Designing a minibinder for an archaeal HEPN domain protein

The target is a HEPN domain-containing protein from Archaea.

Target sequence: MKGYEECMGNGLLRKIPPSRQKAGESMKAAKNWIGEAEKNIQNQTFNSSVISSYLAMFHSARSILFKDGVREKSHFCIARYLEEKYAKPGSLEQKWIDLLDYYRDLRHERPIQHKFFH

Starting binder sequence: MSEEELDVEEIAELSDEELIEAFREIMKEIEKLAVEFVEEVPNSGNPSEDIKTLVELMKEYLKKLRQ

Backbone model:
């Protein structure tokens, strides 16, 4: 079972000084990525829309970690942190963790990750 | 109101619960964009087979997400 405890034990989640400034920066970045995802749908650059959507979710998740004084070293572990500290206690719906996991996997299932944005 | 961009300082002043709600709002926007994605690909004319497959996967996931 790979989860929060393994992320901590392997150093893939680490304590850092809490920072509301960095939390703010990450959430603002997330909102910007939402805009990019919508532009990509309208411009029919659909692979880029998936990537932009993932980055929006990722940066919004990082905002919470910065507020809590945690730094992730793995994208997988950021979801495990939110699951352990927010979903399990009932502060956040598990389905949003599942959505983050889904887009992370969706991004990885492509043979070549394209960086062309149309 | 929800379309106005908060600056970093305004976001930094959010309470813990308000920041969790901001995260939730991002996730809800992603769900909405996934619906738009599924609807827009057929309108694009001749999508690639990879994109068609992605649409079908998203349709399946959206059904599960909404249950």
């Amino acid at each position: 079972m790979k989860g929060y405890e393994e992320c901590m034990g392997n150093g893939l989640l680490r304590k850092i000084p809490p920072s509301r400034q960095k939390a703010g920066e990450s959430m603002k970045a997330a909102k910007n990525w939402i805009g990019e995802a919508e532009k990509n749908i309208q411009n029919q650059t659909f692979n880029s829309s998936v990537i932009s959507s993932y980055l929006a979710m990722f940066h919004s998740a990082r905002s919470i970690l910065f507020k809590d004084g945690v730094r992730e070293k793995s994208h997988f572990c950021i979801a495990r942190y939110l699951e352990e500290k927010y979903a399990k206690p009932g502060s956040l719906e598990q389905k949003w963790i599942d959505l983050l996991d889904y887009y992370r996997d969706l991004r990885h299932e492509r043979p070549i990750q394209h960086k062309f944005f149309h | 109101m929800s379309e106005e961009e908060l600056d970093v300082e305004e976001i930094a002043e959010l309470s813990d619960e308000e920041l969790i709600e901001a995260f939730r709002e991002i996730m809800k926007e992603i769900e909405k964009l996934a619906v738009e994605f599924v609807e827009e690909v057929p309108n694009s004319g001749n999508p690639s087979e990879d994109i068609k497959t992605l649409v079908e996967l998203m349709k399946e996931y959206l059904k599960k997400l909404r249950q």

All the structures and outcomes here are computed predictions, and none has been tested in the laboratory.

1. What do the binder changes D16E, R24K and I51F do to binding? They leave predicted binding about level with the template, the best design so far, which is here the starting binder. E16 gives up salt bridges to target R20 and K67. K24 rests on target L92, without arginine's links to S91, E93 and W96, and F51 leaves target F46. These contacts appear dispensable, and the template stays.

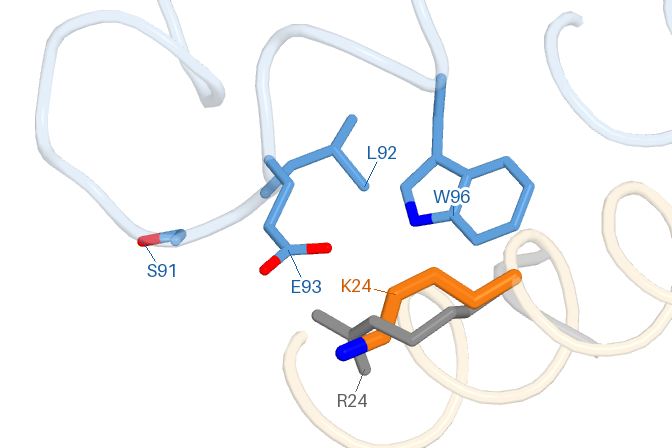
R24K beside target S91, L92, E93 and W96, with the old side chain gray, the new one orange and target residues blue. The close-ups each come from a single predicted structure, whose polar contacts are dashed; the text counts only contacts that most of the models share.

2. Is binding lower or higher after R24K, E29F and V41I? Much lower, the prediction says. The binder shifts on the target: F29 lies against target I34 and E38, while I41 trades target F46 for Y102. Since R24K was tolerated in step 1, suspicion falls on the other changes, whose added bulk may unseat the binder's second helix.

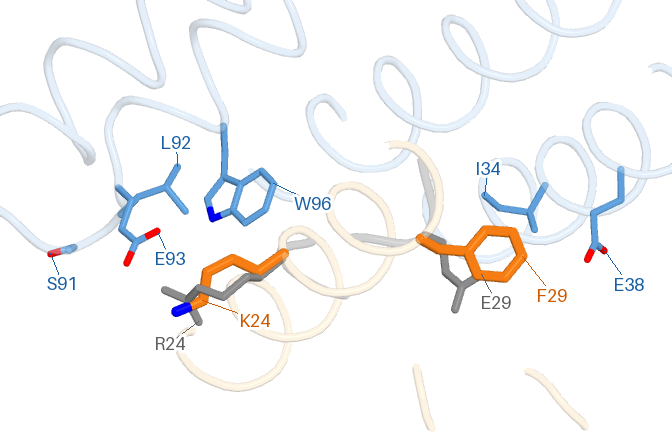
R24K and E29F with target I34, E38, S91, L92, E93 and W96.

3. Could I11V, D50V, M58E and L65M boost affinity? No, they are predicted to reduce it. V11 loses isoleucine's hold on target G24, M27 and K28, and binder V8 comes away too. E58 no longer meets target Y103, V50 has no lasting partner, and M65 stays on target K95. Lost nonpolar packing is a plausible cause.

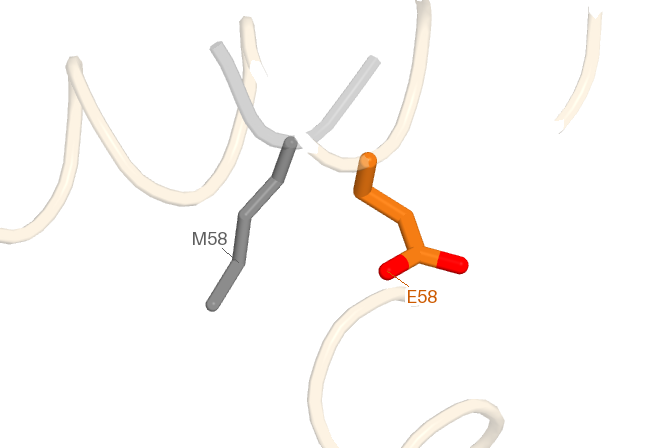
M58E, with the old binder overlaid on the new pose and no target residue near enough to draw.

4. I need a binder at least as good as the template. Does the variant with R24A, L33V and F37L clear that bar? It roughly matches it in predicted binding, so the template stays. A24 sheds the salt bridge to target E93, again suggesting that arginine is optional. V33 and L37 lose target I34 and V50 respectively, but both still cover target I41, and L37 keeps F46, which may be enough.

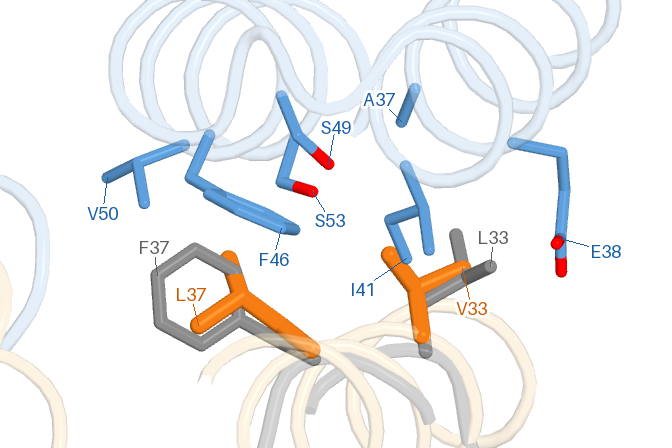
L33V and F37L near target E38, I41, F46 and V50.

5. Are I11N, F37S and E40I deleterious to binding? Yes, as modelled. N11 makes no lasting contact, and binder V8 again lets go. S37 and I40 both keep target F46 but lose I41, and S37 also loses V50. Small polar side chains at 11 and 37 probably cover these nonpolar surfaces poorly.

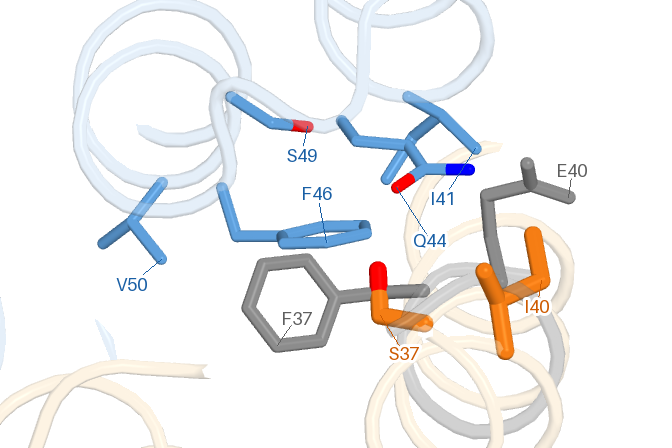
F37S and E40I near target I41, F46 and V50.

6. What do V8L, L19I and T53E do to binding? Predicted binding is essentially unchanged, and the template stays. L8 leaves target G24, E25 and K28, while I19 extends its reach from target K67 to S63 and I64. Position 53 has no regular partner before or after. The gain on the binder's second helix may offset the loss on its first.

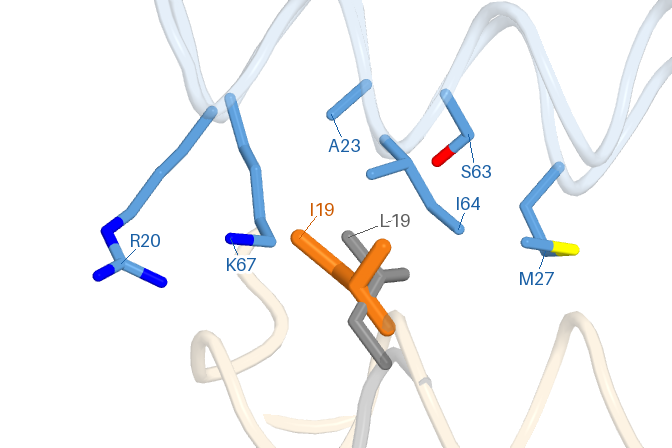
L19I beside target S63, I64 and K67.

7. Is binding lower or higher after I11F, L19I, I20V and I26V? Higher, by prediction, and this variant becomes the template. F11 lies over target A23, G24 and M27 instead of G24, M27 and K28, and binder L6 settles on target M27 and K28. I19 stays on target K67. The smaller V20 keeps target Y86 but drops I64, and V26 keeps I34, A56 and S60 but drops A30 and K31. A broad ring may suit the shallow surface around target G24, though no change can be credited separately.

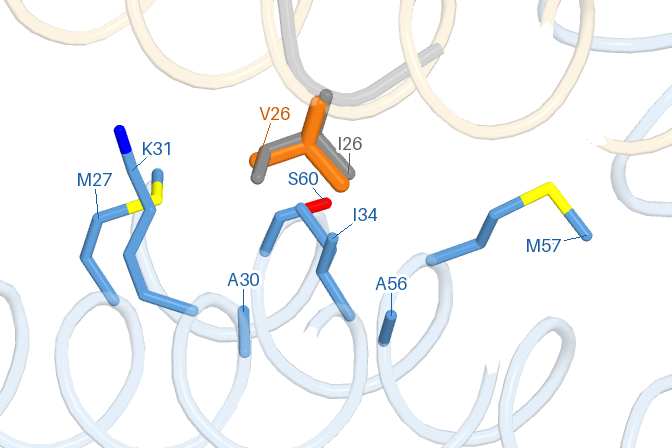
I26V among target A30, K31, I34, A56 and S60.

8. Could E29K, A34G and N46K boost affinity? No, it is predicted to stay level, so the template is kept. K29 replaces a like-charge encounter with target E38 by a salt bridge. G34, like alanine, only grazes target Y103, and position 46 stays out of contact. The new charge pair brings no net gain, perhaps because water competes for it or because glycine weakens the helix.

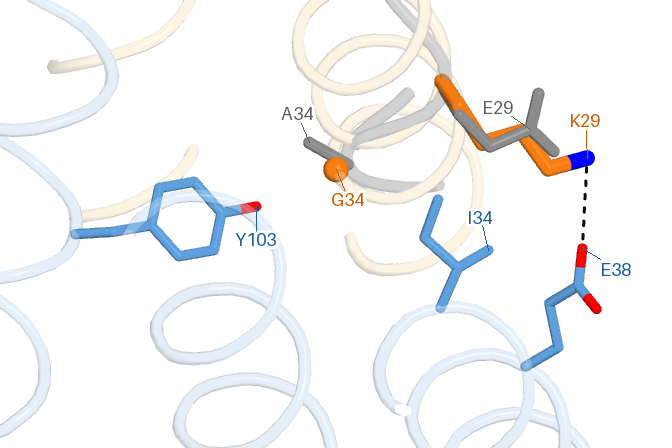
E29K and A34G with target I34, E38 and Y103.

9. Does a variant with I51M, L57N and E60P at least equal the template? Yes, it surpasses it in predicted binding and becomes the new template. In the previous template I51 lay against target K95, D98, L99 and Y102, whereas M51 meets F46 and N47. Binder F37 also gains target S49 and V50. N57 only brushes target Y102, and P60 has no lasting contact. The binder's third helix seems to sit differently, but the contacts do not reveal which change is responsible.

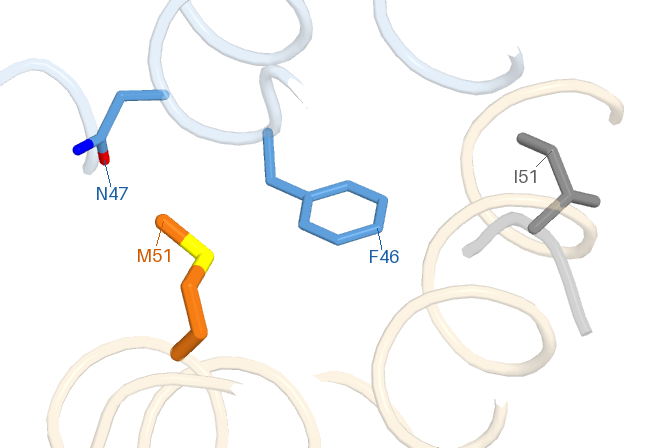
I51M beside target F46 and N47, with the old binder overlaid on the new pose.

10. Are F11V, F37L, L54I and N57V deleterious? Yes, predicted binding falls. V11 keeps only target G24, and binder L6 detaches. L37 loses target S49 and V50, and I54 leaves L106, although V57 gains Y102. F37L was tolerated in step 4, whereas valine at 11 also accompanied a decline in step 3, so position 11 is the likelier suspect of the two.

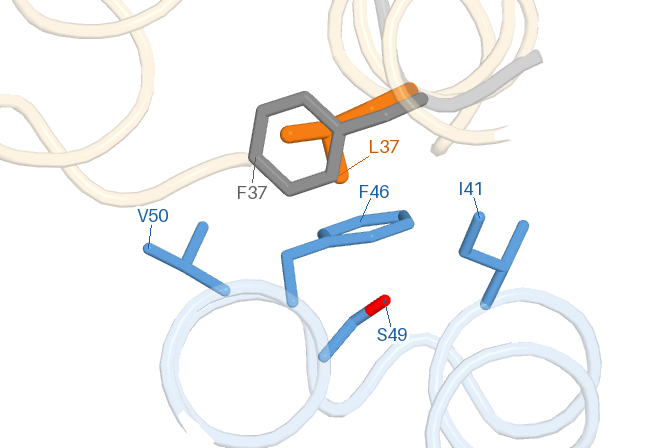
F37L near target I41, F46, S49 and V50.

11. What do I19D, V20F, V41Y and M58L do to binding? They are predicted to impair it severely. D19 forms a salt bridge with target K67, and F20 spreads from target Y86 to S91 and L92. However, the binder shifts, Y41 loses target F46, and L58 loses Y103. The added contacts apparently cannot make up for the disturbed fit.

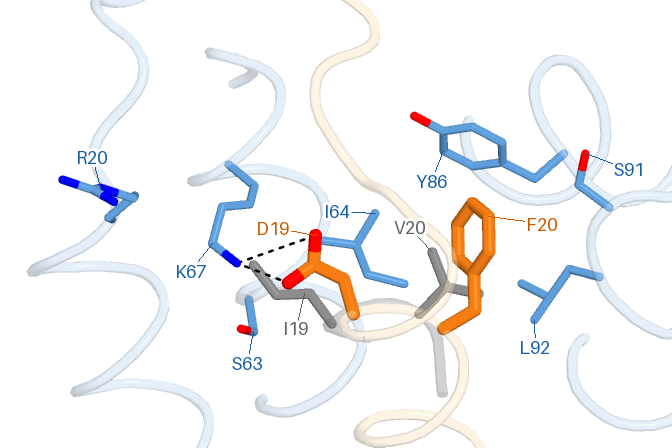
V20F and I19D with target K67, Y86, S91 and L92.

12. Is binding lower or higher after E4D, L6I, F23A and V41Q? Far lower in the model. Phenylalanine at 23 occupied a pocket formed by target S60, A61, I64, L82 and L92; alanine reaches only S60 and I64, probably leaving a cavity. Q41 also slips almost off target F46. I6 keeps leucine's partners and D4 merely skims target K31, so they look less to blame.

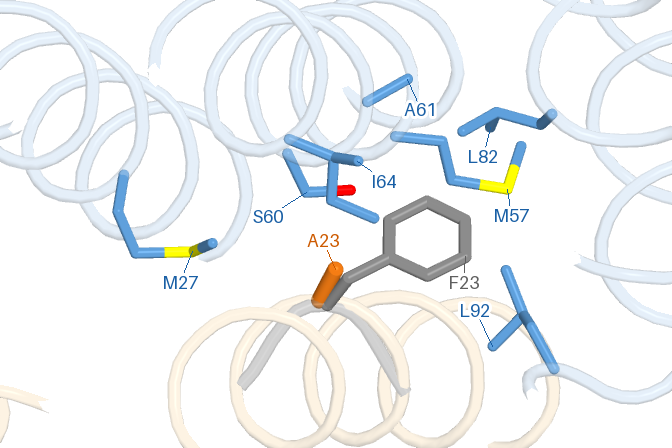
F23A among target S60, A61, I64, L82 and L92.

13. Could D16E, V20F, F23Y and A34M boost affinity? No, it is expected to hold about steady, and the template stays. Y23 keeps the pocket contacts and adds target W96, consistent with a site that suits an aromatic ring. F20 adds target I64 and K67, and M34 reaches L99 and Y103. Against that, E16 loses the salt bridge to target R20 and binder L6 detaches. The tolerance of V20F here suggests it was not the main problem in step 11.

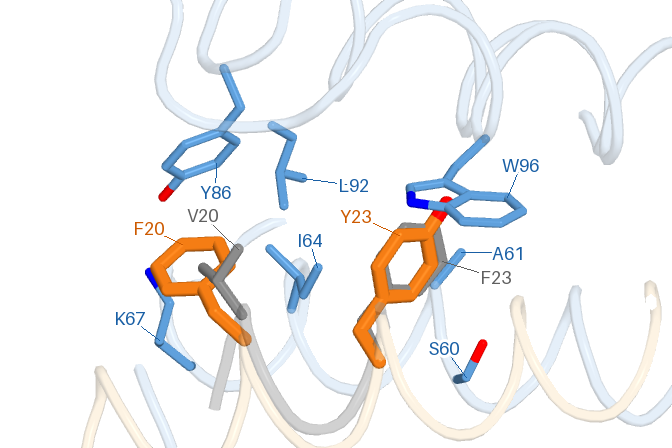
F23Y and V20F with target S60, I64, Y86, L92 and W96.

14. Does a variant with S15D, D16N, E29P and F37R at least equal the template? No, its predicted binding falls far short. R37 keeps target F46 but loses I41, S49 and V50, bringing a charge to a largely nonpolar patch. N16 loses the salt bridges to target R20 and K67, and D15 has no lasting partner. P29 nearly leaves target I34, and a proline in mid-helix may distort the binder's main contact surface.

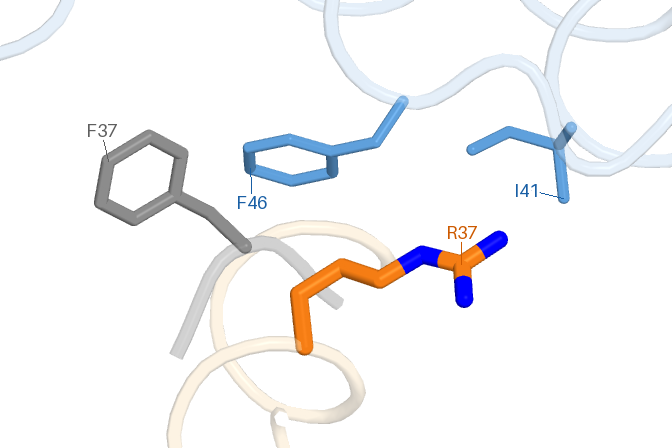
F37R beside target I41 and F46, with the old binder overlaid on the new pose.

15. Are M27L, E31Q and S44T deleterious? Yes, strongly so in the prediction. Binder L27 keeps target M57 and W96 but loses L99. Q31 stays on target W96, while T44 leaves Q44 and F46. Leucine's shorter, branched shape may fit less well than methionine, but these modest contact losses do not fully explain so large a drop.

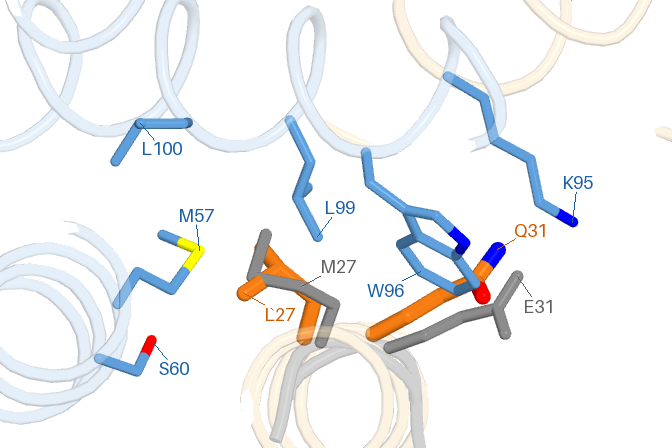
M27L and E31Q near target M57, W96 and L99.

16. What do M27Y, N57K and Y61F do to binding? They leave predicted binding much as it was, so the template stays. Binder Y27 keeps target M57 and W96, trades L99 for L100, and hydrogen-bonds to the backbone of M57, so this site appears to accept a long side chain even with a ring. F61 stays on target L99 and Y102 without tyrosine's hydrogen bonds to the D98 and L99 backbone. K57, like asparagine, hardly meets the target.

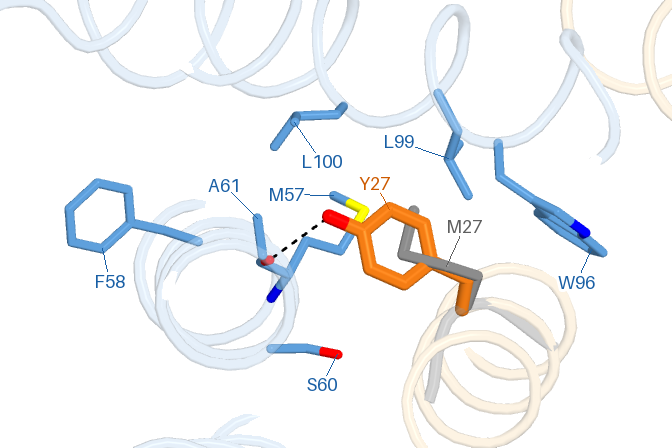
M27Y among target M57, W96, L99 and L100.

17. Is binding lower or higher after L14M, E31Y, F37W and L65Q? It is predicted to be much lower. M14 keeps the backbone hydrogen bond to target R20. W37 retains target I41, F46 and V50 and adds a hydrogen bond to the F46 backbone. Y31 loosens from target W96, and Q65 from K95 and L99. Weaker packing there, or crowding by tryptophan, could be responsible; the contacts do not settle it.

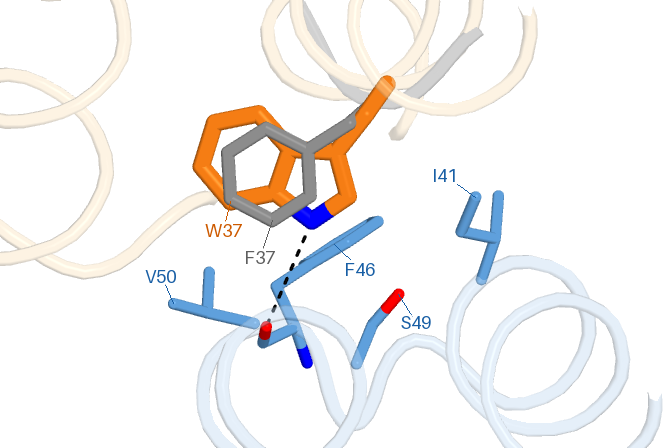
F37W beside target I41, F46, S49 and V50.

18. Could L6E, A12S and L54A boost affinity? No, the model expects a reduction. E6 leaves target M27, K28 and K31, S12 only grazes R20, and binder V8 loses its hold as well. A54 is too short to reach target L106. Because the L6 contacts also vanished in step 13 without net cost, the wider loss of packing is a likelier explanation.

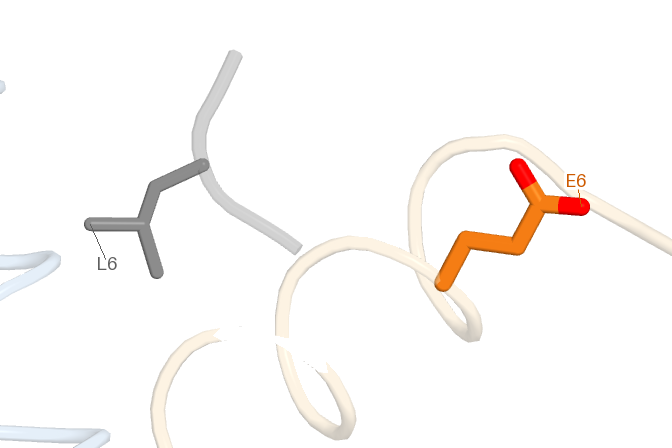
L6E, with the old binder overlaid on the new pose and no target residue close enough to show.

19. Does a variant with I19H, F37H, V41I and M51F at least equal the template? No, it is predicted to bind far more weakly. H19 stays on target K67 and gains a hydrogen bond to R20. F51 keeps target F46 but loses N47. H37 retains only target I41, and binder positions 40 and 41 also come off F46. Uncovering that aromatic side chain probably outweighs the new hydrogen bond.

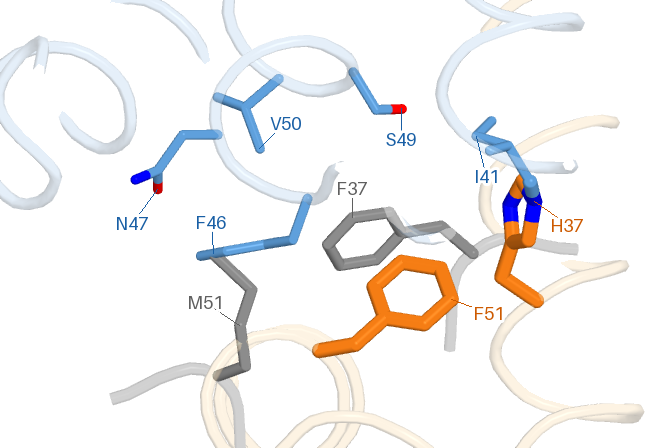
F37H and M51F with target I41, F46, N47, S49 and V50.

The best design overall is the template from step 9. It carries I11F, L19I, I20V and I26V from step 7, together with I51M, L57N and E60P. It is predicted to bind far better than the starting binder, and its interface is modelled with confidence.

Final binder sequence: MSEEELDVEEFAELSDEEIVEAFREVMKEIEKLAVEFVEEVPNSGNPSEDMKTLVENMKPYLKKLRQ

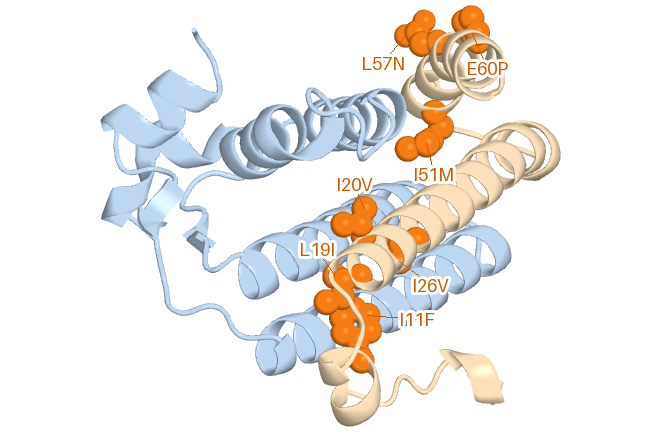
The whole final complex, with the target pale blue, the binder pale orange and side chains that differ from the start as orange spheres.

For this target, the predictions favor a long binder helix with well-fitted nonpolar side chains, although every step combined several changes and the preferences at single positions are inferences. Binder position 23 suits phenylalanine or tyrosine in the pocket around target I64, L82 and L92. Position 27 suits methionine or tyrosine against target M57 and W96, with V26 and I30 covering the neighboring surface around target A56. Position 37 favors phenylalanine, with leucine tolerated once, over target I41 and F46, supported by binder V41 and M51.

On the flanks, the predictions favor phenylalanine at binder position 11 over target A23, G24 and M27. They also favor keeping binder L54, M58, a ring at 61 and L65 along the target stretch from K95 to L106. Salt bridges from binder positions 16, 24 and 29 appear to matter less than this packing.

The changes to avoid are those seen only in designs with weaker predicted binding: valine or asparagine at binder position 11, alanine at 23, leucine at 27, proline at 29, and polar, charged or oversized residues at 37. Every variant that replaced V41 or E31 also fared much worse, so both are best left in place.